Antibody recognition of an ACT domain-containing protein

The target is an ACT domain-containing protein from Dyadobacter, or possibly one domain of it. Its site is mostly helical, bordered by strand and loop residues, and mixes hydrophobic with charged side chains. The binder is an antibody Fv. All structures and binding effects here are computed, not measured.

Target sequence: MKNIFLLRIIYRNAVSLHKITTIVESVKGAKIKHLNFDHSGKSFVGIIAFEVTQMIDFEQIVVLIRRNGDISQVERVPSTALSC

Starting antibody: VH: QVQLPESGPRLVKPSETLSLTCSVSGESITSSYSPWTWIRQHPGKGLEWIGNIFSSGSSGYSPSLKTRLTISIDTSKNQFYLRLNSATAADTAVYYCARFTRLRGRYFGFVDAMAVWGQGTTVTVSS VL: DIVMTQSPLSLPVTPGEPASISCRSSQSLTVGSGYGFVDWYLQKPGQSPQLLIYLASNRASGVPDRFSGSGSGTYFTLKISRVEAEDVGVYYCMQDLQLPVTFGQGTKVEIK

Structure prediction before any mutation:
């Protein structure tokens, strides 16, 4: 079975998005599949889809993203979010 | 305040299973994405990460212990557990549970860090 | 596994003088141009470890400003500008960029 996950993130600025993608790529076996961003009011909103080898790798990516001071919110979203 | 008391037998015989409980008080164990962590410290030695578990049941283990190690969680009891099979004298240590806590970020939101530790429980493996 | 190597392992100090502890990692702990994923802990005699510095340079709540952290890449430093008697104990650096989480060997700081 594929281990592809989507995260919605609310972040401070465009530089923060680069930090997030670099975090995902720092985890062994993690691969970014899709990246989209938009404005939602006064904040930047991004959806990042990535593939991992094991579920624990997904959990570790979330831990590392939550340690980024430029991120206000991280949530897992269903894959249907990409089809919108 | 969140507290993480460890409990379990202080003396374990060689070849038996070392079993410990971390009881979480002051918050629900399901209240965050944070990992619930076991760390140990051998006598006169430094800190060693054993593994962690998330409220989802997903867990990560130290490679050196992986074949003997199980970490589990019971959300209805607000507890998580350490089980280390085939104990030897080399497993004699102080065992800590710990968790990540959200700290205020400098400019924006919060930053997670492993800031809450139990008081530790000493386990001796000997006949 | 990422190996964390501390220096020195023993650090006798005189109260009022500065102290410096280094931590070197076998791989870079800086992600992009962002944070170093290194935390520092103090374990006072008979106590559990307590967080001092997170993400290389940020002081945890309640930690005196005489403690500071710096560094990037594979080399990180904890400094105490003026050591006080209450600062004795063992200091550990830690990385959680990659599992398994790993700690340095510890630096024992004691009053000489």
């Amino acid at each position: 079975m594929k281990n592809i996950f989507l995260l919605r993130i609310i972040y401070r600025n465009a530089v923060s998005l680069h930090k997030i993608t670099t975090i995902v790529e720092s985890v062994k076996g993690a691969k970014i599949k899709h990246l989209n961003f938009d404005h939602s009011g006064k904040s930047f909103v991004g959806i990042i889809a990535f593939e991992v080898t094991q579920m624990i790798d997904f959990e570790q990516i979330v831990v590392l993203i939550r340690r980024n001071g430029d991120i206000s919110q991280v949530e897992r979203v269903p894959s249907t979010a990409l089809s919108c | 305040q969140v507290q993480l008391p460890e409990s379990g037998p202080r003396l374990v015989k060689p070849s038996e299973t070392l079993s410990l409980t971390c009881s979480v008080s002051g918050e629900s164990i399901t209240s965050s994405y944070s990992p619930w962590t076991w760390i140990r410290q051998h006598p006169g030695k430094g800190l060693e990460w054993i593994g962690n578990i998330f409220s989802s049941g997903s867990s990560g283990y130290s490679p050196s212990l992986k074949t003997r190690l199980t970490i589990s969680i019971d959300t209805s009891k607000n507890q998580f557990y350490l089980r280390l099979n085939s104990a030897t004298a080399a497993d004699t240590a102080v065992y800590y549970c710990a968790r990540f806590t959200r700290l205020r970020g400098r400019y924006f939101g919060f930053v997670d860090a492993m800031a809450v530790w139990g008081q530790g429980t000493t386990v001796t493996v000997s006949s | 596994d990422i190996v964390m190597t501390q220096s020195p392992l023993s650090l006798p100090v005189t109260p009022g003088e500065p102290a410096s502890i280094s931590c070197r990692s076998s791989q870079s702990l800086t992600v992009g141009s962002g944070y170093g994923f290194v935390d520092w802990y103090l374990q006072k005699p008979g106590q559990s470890p307590q967080l001092l510095i997170y993400l290389a340079s940020n002081r945890a709540s309640g930690v005196p400003d005489r403690f500071s952290g710096s560094g990037s890449g594979t080399y990180f430093t904890l400094k105490i500008s003026r050591v006080e008697a209450e600062d004795v104990g063992v200091y550990y650096c830690m990385q959680d960029l990659q599992l398994p989480v790993t700690f340095g060997q510890g630096t024992k700081v004691e009053i000489k």

Numbering runs sequentially along each chain, following no antibody scheme, and residues without a heavy-chain or light-chain label belong to the target. Initially, Arg67 forms salt bridges with light-chain Asp39 and Asp96, and Arg66 with heavy-chain Asp112. Each step modifies the working design, the best so far.

The first step pairs heavy-chain p.Tyr33His, at a contact with Val62, with light-chain p.Asp39Glu, at a salt bridge to Arg67. Predicted affinity is far lower, and both are discarded. The antibody cannot be placed reliably; histidine may cover valine poorly, or the longer acid may misalign the bridge.

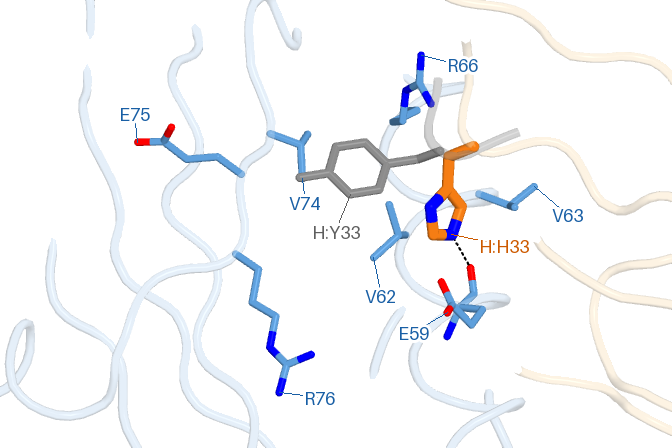
Heavy-chain p.Tyr33His near Val62 and Arg66, with the old side chain gray, the new orange and target residues blue. Dashes in these pictures mark polar contacts in a single prediction; the text goes by what most predictions agree on, which may be fewer bonds.

Heavy-chain p.Phe54Gln replaces a ring against Ile56, Glu59 and Val63, heavy-chain p.Ser58Gly a contact with Met55 and Glu59, and light-chain p.Tyr54Ile a framework residue grazing Arg67. Computed binding goes down sharply, so none is kept. No dependable complex emerges, plausibly because glutamine is a poor partner for hydrophobic side chains.

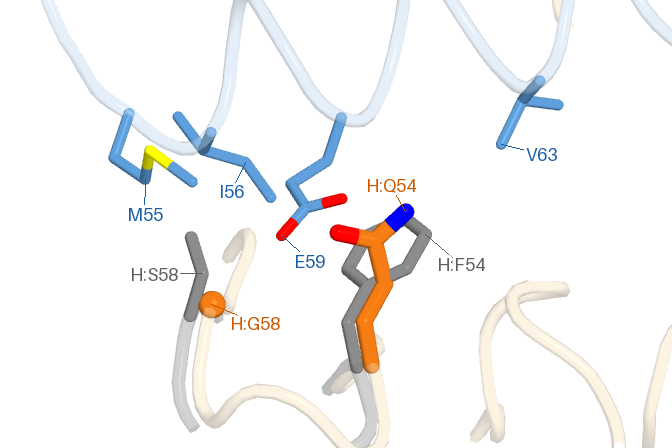
Heavy-chain p.Phe54Gln and p.Ser58Gly, overlaid on the earlier pose near Met55, Ile56, Glu59 and Val63.

Heavy-chain p.Tyr33Lys and p.Phe54Asn revisit the rings against Val62 and Val63, alongside light-chain p.Leu99Tyr, where leucine meets Gln60. The set is predicted to impair binding severely and is dropped. Its placement is uncertain, but polar groups probably suit these valines poorly.

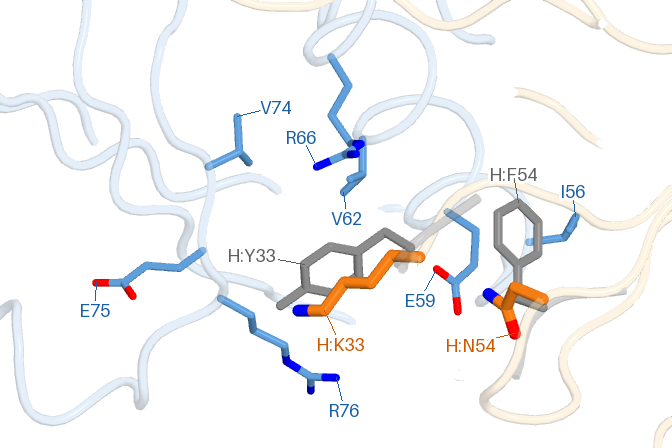
Heavy-chain p.Tyr33Lys and p.Phe54Asn, overlaid near Ile56, Glu59 and Val62.

Heavy-chain p.Tyr33Leu changes the Val62 contact, while heavy-chain p.Ser58Thr changes the one with Met55 and Glu59. Predicted affinity is higher, and this becomes the working design. Both residues keep their partners. The threonine and light-chain Leu99 also reach Ile56, and heavy-chain Ser34 hydrogen-bonds to Arg66. Fuller hydrophobic packing is a likely reason, though neither replacement is isolated.

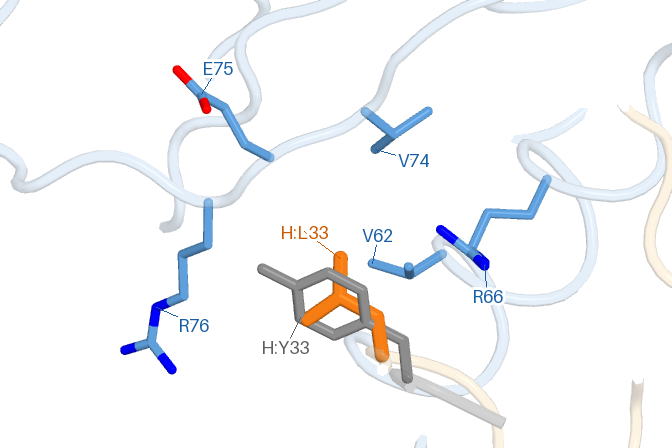
Heavy-chain p.Tyr33Leu beside Val62, Arg66 and Val74.

In the heavy chain, p.Gly60Ile adds bulk near Ile56, p.Phe108Trp enlarges a ring against Arg12, and p.Gly109Arg replaces a glycine skimming Gly69 and Ile71. The variant is expected to be a much weaker binder and is set aside. Its contacts are unresolved; crowding or lost glycine flexibility could be responsible.

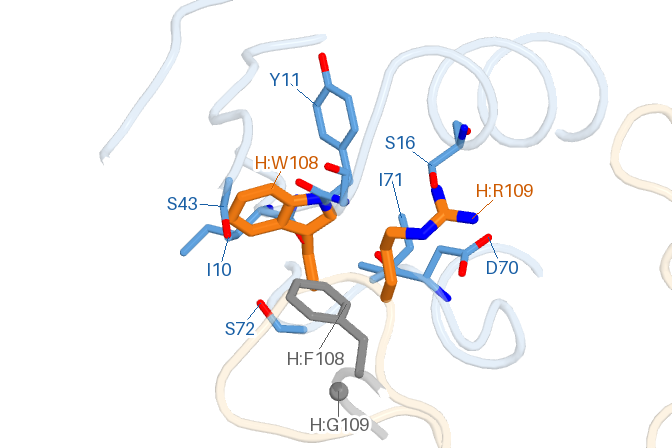
Heavy-chain p.Phe108Trp and p.Gly109Arg, overlaid near Arg12, Asp70 and Ile71.

Heavy-chain p.Phe108Tyr adds a hydroxyl at the Arg12 contact, and light-chain p.Leu55Asp replaces a leucine lying against Arg67. Computed binding falls steeply, and neither is retained. No reliable arrangement results. An acid might seem suited to Arg67, but that arginine already has acidic partners, which could repel another.

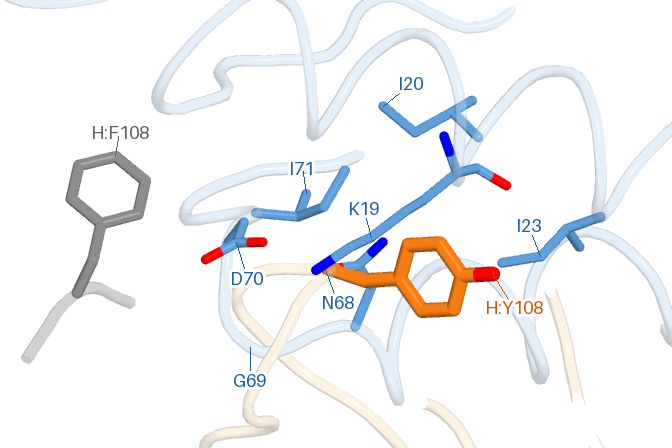
Heavy-chain p.Phe108Tyr, overlaid near Lys19, Asn68 and Asp70.

Heavy-chain p.Phe100Ala and p.Phe108Ile remove rings touching Arg67 and Arg12, respectively, while heavy-chain p.Asp112Gly removes the acid paired with Arg66. This is predicted to destabilize the complex greatly and goes no further. The binding geometry is undetermined, perhaps because packing and charge pairing are sacrificed together.

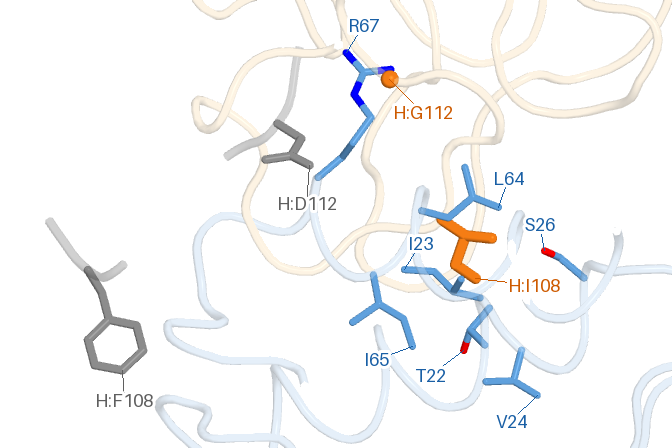
Heavy-chain p.Phe108Ile and p.Asp112Gly, overlaid near Ile23, Leu64 and Arg67.

Next come heavy-chain p.Leu33Ile, against Val62, and light-chain p.Gly34Ile, just within reach of Lys19. Predicted affinity is about the same, so the working design stands. Heavy-chain Ile33 keeps Val62 and adds Arg66, and light-chain Ile34 rests against Lys19, but the extra contacts bring no evident benefit.

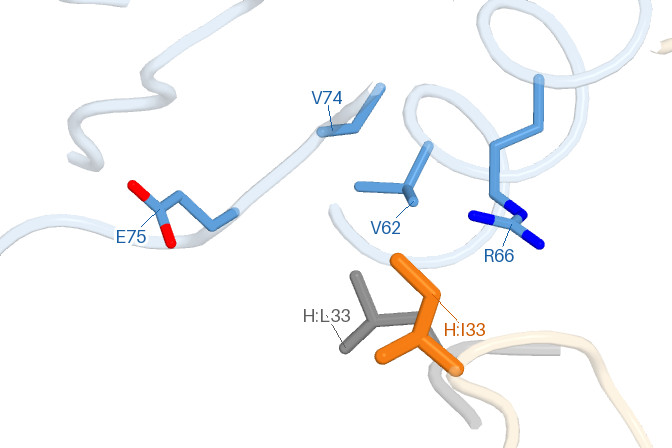
Heavy-chain p.Leu33Ile beside Val62 and Arg66.

Heavy-chain p.Thr58Tyr alters the contact with Met55, Ile56 and Glu59, heavy-chain p.Asp112Tyr the Arg66 salt bridge, and light-chain p.Leu55Asp the packing against Arg67. Computed binding goes far down, and the set is abandoned. Without a trustworthy complex, the lost bridge and added bulk remain only suspects.

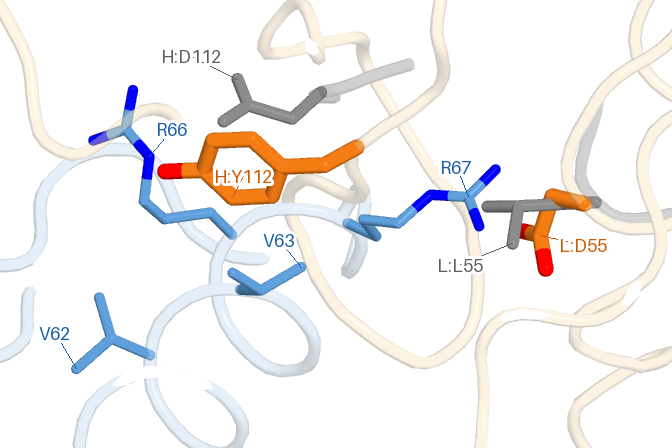
Heavy-chain p.Asp112Tyr and light-chain p.Leu55Asp, overlaid near Arg66 and Arg67.

Heavy-chain p.Phe100Tyr modifies a ring against Arg67, and light-chain p.Val31Leu lengthens a side chain touching Thr22 and Ile23. The pair is predicted to improve binding and is carried forward. The tyrosine now meets Val63, and the leucine Ile23 and Ser26. Longer reach may fit these helical surfaces better, although the credit cannot be divided.

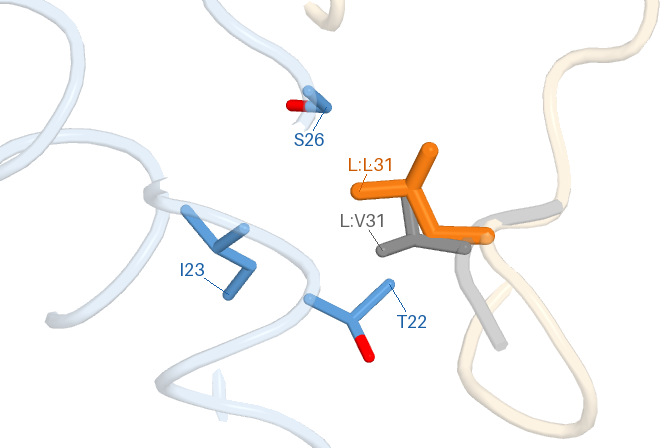
Light-chain p.Val31Leu beside Thr22, Ile23 and Ser26.

Heavy-chain p.Phe54Asn removes the ring over Ile56, Glu59 and Val63, while heavy-chain p.Phe110Tyr changes one brushing Arg66, Asn68, Gly69 and Ile71. Predicted affinity is much lower, and both are rejected. The antibody shifts: the asparagine has no lasting partner, the tyrosine makes a backbone hydrogen bond with Thr22, and heavy-chain Ser56 loses its bond to Glu59. Heavy-chain Phe54 may therefore help hold the original orientation.

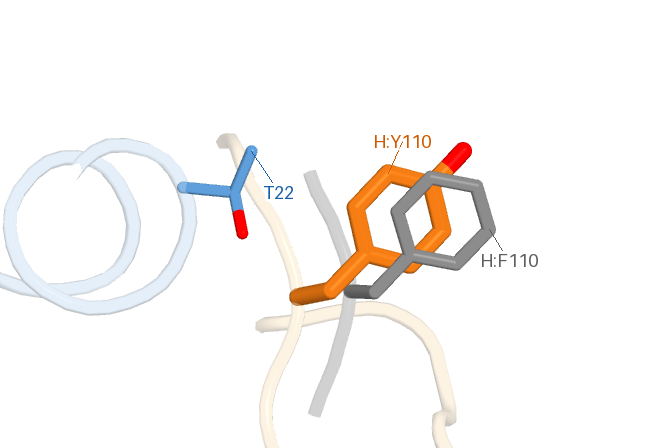
Heavy-chain p.Phe110Tyr near Thr22, with the earlier antibody overlaid on the new pose.

Heavy-chain p.Gly60Phe introduces a ring where glycine grazes Ile56, heavy-chain p.Phe108Gly removes the ring against Arg12, and light-chain p.Thr30Ser alters a residue without persistent contacts. Computed binding goes up, and all enter the working design. Heavy-chain Phe60 takes over Ile56 from heavy-chain Phe54. The new glycine makes little contact, but heavy-chain Arg106 and Tyr107 gain backbone hydrogen bonds to Asp70, and that tyrosine reaches Val15. Better cover of Ile56 and a freer loop may outweigh the losses, which include a hydrogen bond from light-chain Tyr35 to Asn68.

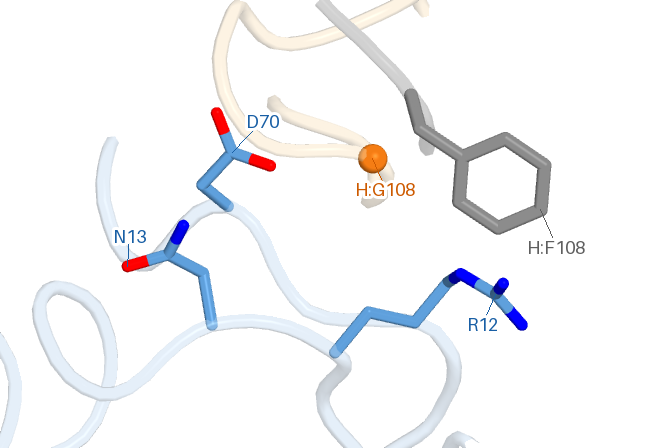
Heavy-chain p.Phe108Gly near Arg12, Asn13 and Asp70.

Heavy-chain p.Ser34Val and p.Arg106Lys change residues hydrogen-bonded to Arg66 and Asp70, respectively, and light-chain p.Ser33Thr one marginally touching His18. Predicted affinity hardly moves, and none is adopted. Valine loses the Arg66 bond, lysine preserves the backbone bond, and threonine settles against His18, so gain and loss may cancel.

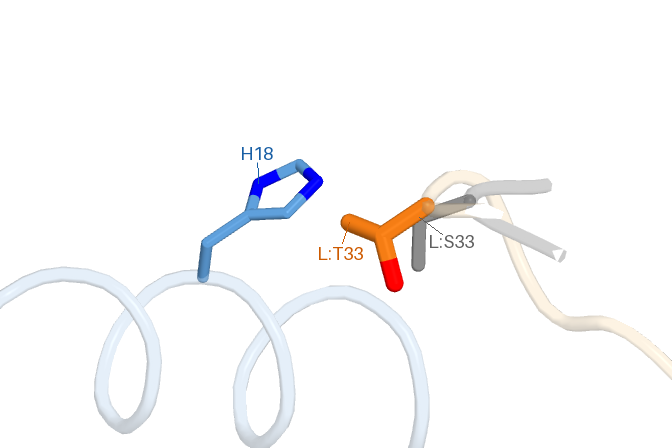
Light-chain p.Ser33Thr beside His18.

Heavy-chain p.Thr58Ile acts at Met55, Ile56 and Glu59, and heavy-chain p.Phe110Leu at a residue now paired through its backbone with Asp70 and Ile71. An equally strong binder is expected, roughly, and the working design stays. Both positions retain these contacts, suggesting that neither the hydroxyl nor the ring is essential.

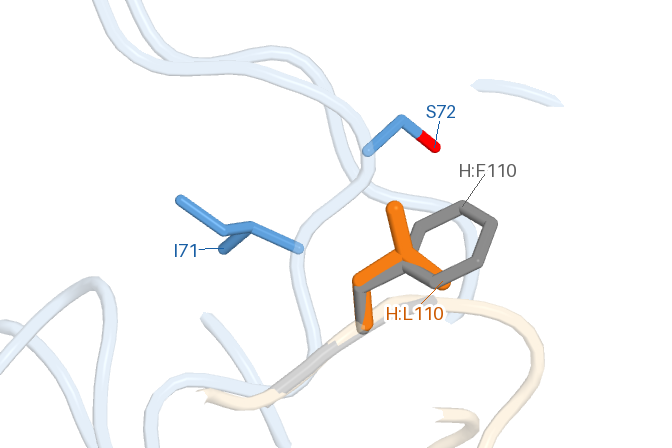
Heavy-chain p.Phe110Leu near Ile71 and Ser72.

Heavy-chain p.Tyr100Trp enlarges a ring now against Arg67, while heavy-chain p.Tyr107His shrinks one touching Asn13, Val15, Lys19 and Asp70. They are predicted to impair binding greatly and are discarded. Tryptophan keeps Arg67, but histidine makes a backbone hydrogen bond to Arg12 instead, and heavy-chain Arg106, Gly109 and Phe110 lose their bonds to Asp70. Heavy-chain Tyr107 plausibly braces this loop.

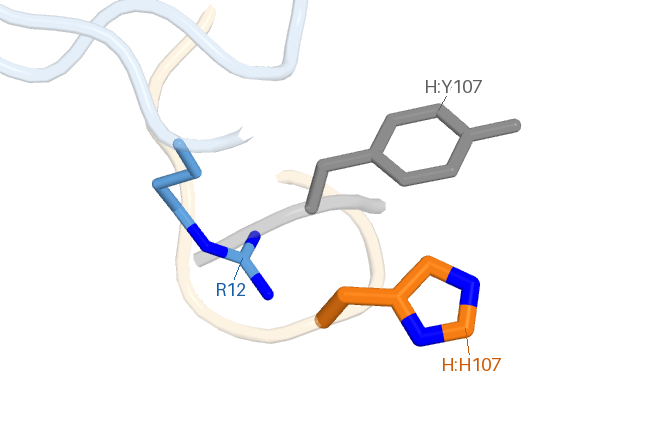
Heavy-chain p.Tyr107His near Arg12, with the earlier antibody overlaid on the new pose.

Light-chain p.Phe37Trp and p.Leu55Lys replace residues against Arg67 and Asn68, the phenylalanine also touching Leu64. Computed binding drops steeply, and neither is kept. No credible placement is found; lysine may repel Arg67, or tryptophan may crowd it.

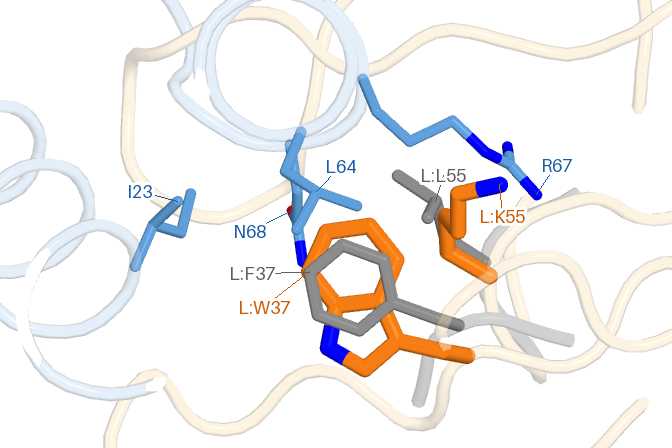
Light-chain p.Phe37Trp and p.Leu55Lys, overlaid near Leu64, Arg67 and Asn68.

In the heavy chain, p.Ser56Gln changes a hydrogen-bond partner of Glu59, p.Arg102Thr one of the Ser72 backbone, and p.Phe110Val one of the Asp70 and Ile71 backbones. Predicted affinity is far lower, so the set is dropped. Of these bonds only that to Ile71 survives, and heavy-chain Asp112 loses its backbone pairing with Arg67. The eroded hydrogen bonding probably explains the decline.

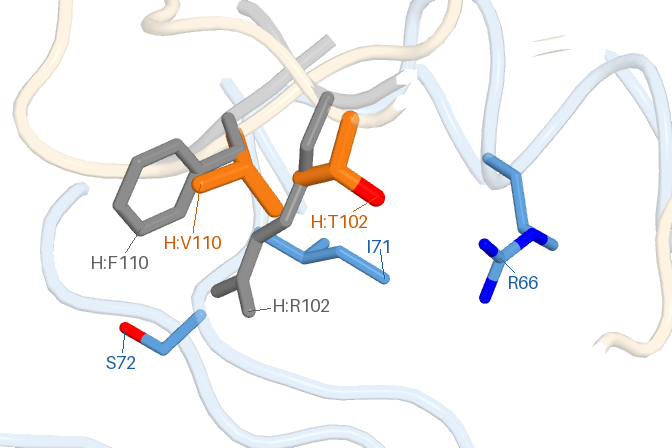
Heavy-chain p.Phe110Val and p.Arg102Thr near Arg66, Ile71 and Ser72.

Light-chain p.Tyr35Phe removes a hydroxyl beside Asn68, and light-chain p.Phe37Ile the ring against Leu64, Arg67 and Asn68. Computed binding is essentially unchanged, and the working design stands. Both still touch Asn68, and isoleucine keeps Arg67 while releasing Leu64, so a smaller hydrophobic side chain seems adequate.

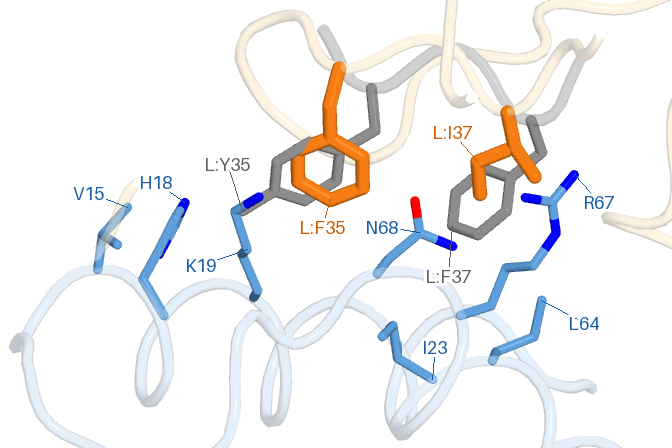
Light-chain p.Phe37Ile and p.Tyr35Phe near Leu64, Arg67 and Asn68.

The best design overall carries heavy-chain p.Tyr33Leu, p.Ser58Thr, p.Gly60Phe, p.Phe100Tyr and p.Phe108Gly, with light-chain p.Thr30Ser and p.Val31Leu. Its interface is modelled with confidence, and its predicted affinity is far higher than the starting antibody's.

Final antibody: VH: QVQLPESGPRLVKPSETLSLTCSVSGESITSSLSPWTWIRQHPGKGLEWIGNIFSSGTSFYSPSLKTRLTISIDTSKNQFYLRLNSATAADTAVYYCARYTRLRGRYGGFVDAMAVWGQGTTVTVSS VL: DIVMTQSPLSLPVTPGEPASISCRSSQSLSLGSGYGFVDWYLQKPGQSPQLLIYLASNRASGVPDRFSGSGSGTYFTLKISRVEAEDVGVYYCMQDLQLPVTFGQGTKVEIK

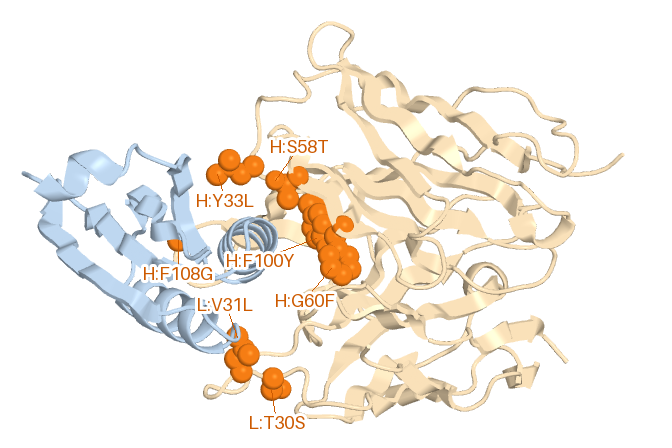
The whole complex, with the target pale blue, the antibody pale orange and replaced side chains as orange spheres.

The predictions favor a binder that meets Arg66 and Arg67 with acids, at heavy-chain Asp112 and light-chain Asp39 and Asp96, and flanks Arg67 with uncharged side chains such as heavy-chain Tyr100 and light-chain Phe37 and Leu55. They favor nonpolar cover elsewhere on the helices: leucine or isoleucine at heavy-chain 33 for Val62, heavy-chain Phe54 for Val63, threonine or isoleucine at heavy-chain 58 with heavy-chain Phe60 for Ile56, and light-chain Leu31 for Ile23. Glu59 pairs with the small hydroxyl side chain of heavy-chain Ser56. Asp70 and Ile71 are held through backbone hydrogen bonds, apparently helped by heavy-chain Tyr107 and Gly108.

The predictions disfavor variants with polar replacements for heavy-chain Phe54, either charge at light-chain 55, loss of heavy-chain Asp112, or added bulk at heavy-chain 108 and 109. Because every step combines replacements, each of these single-position preferences remains an inference.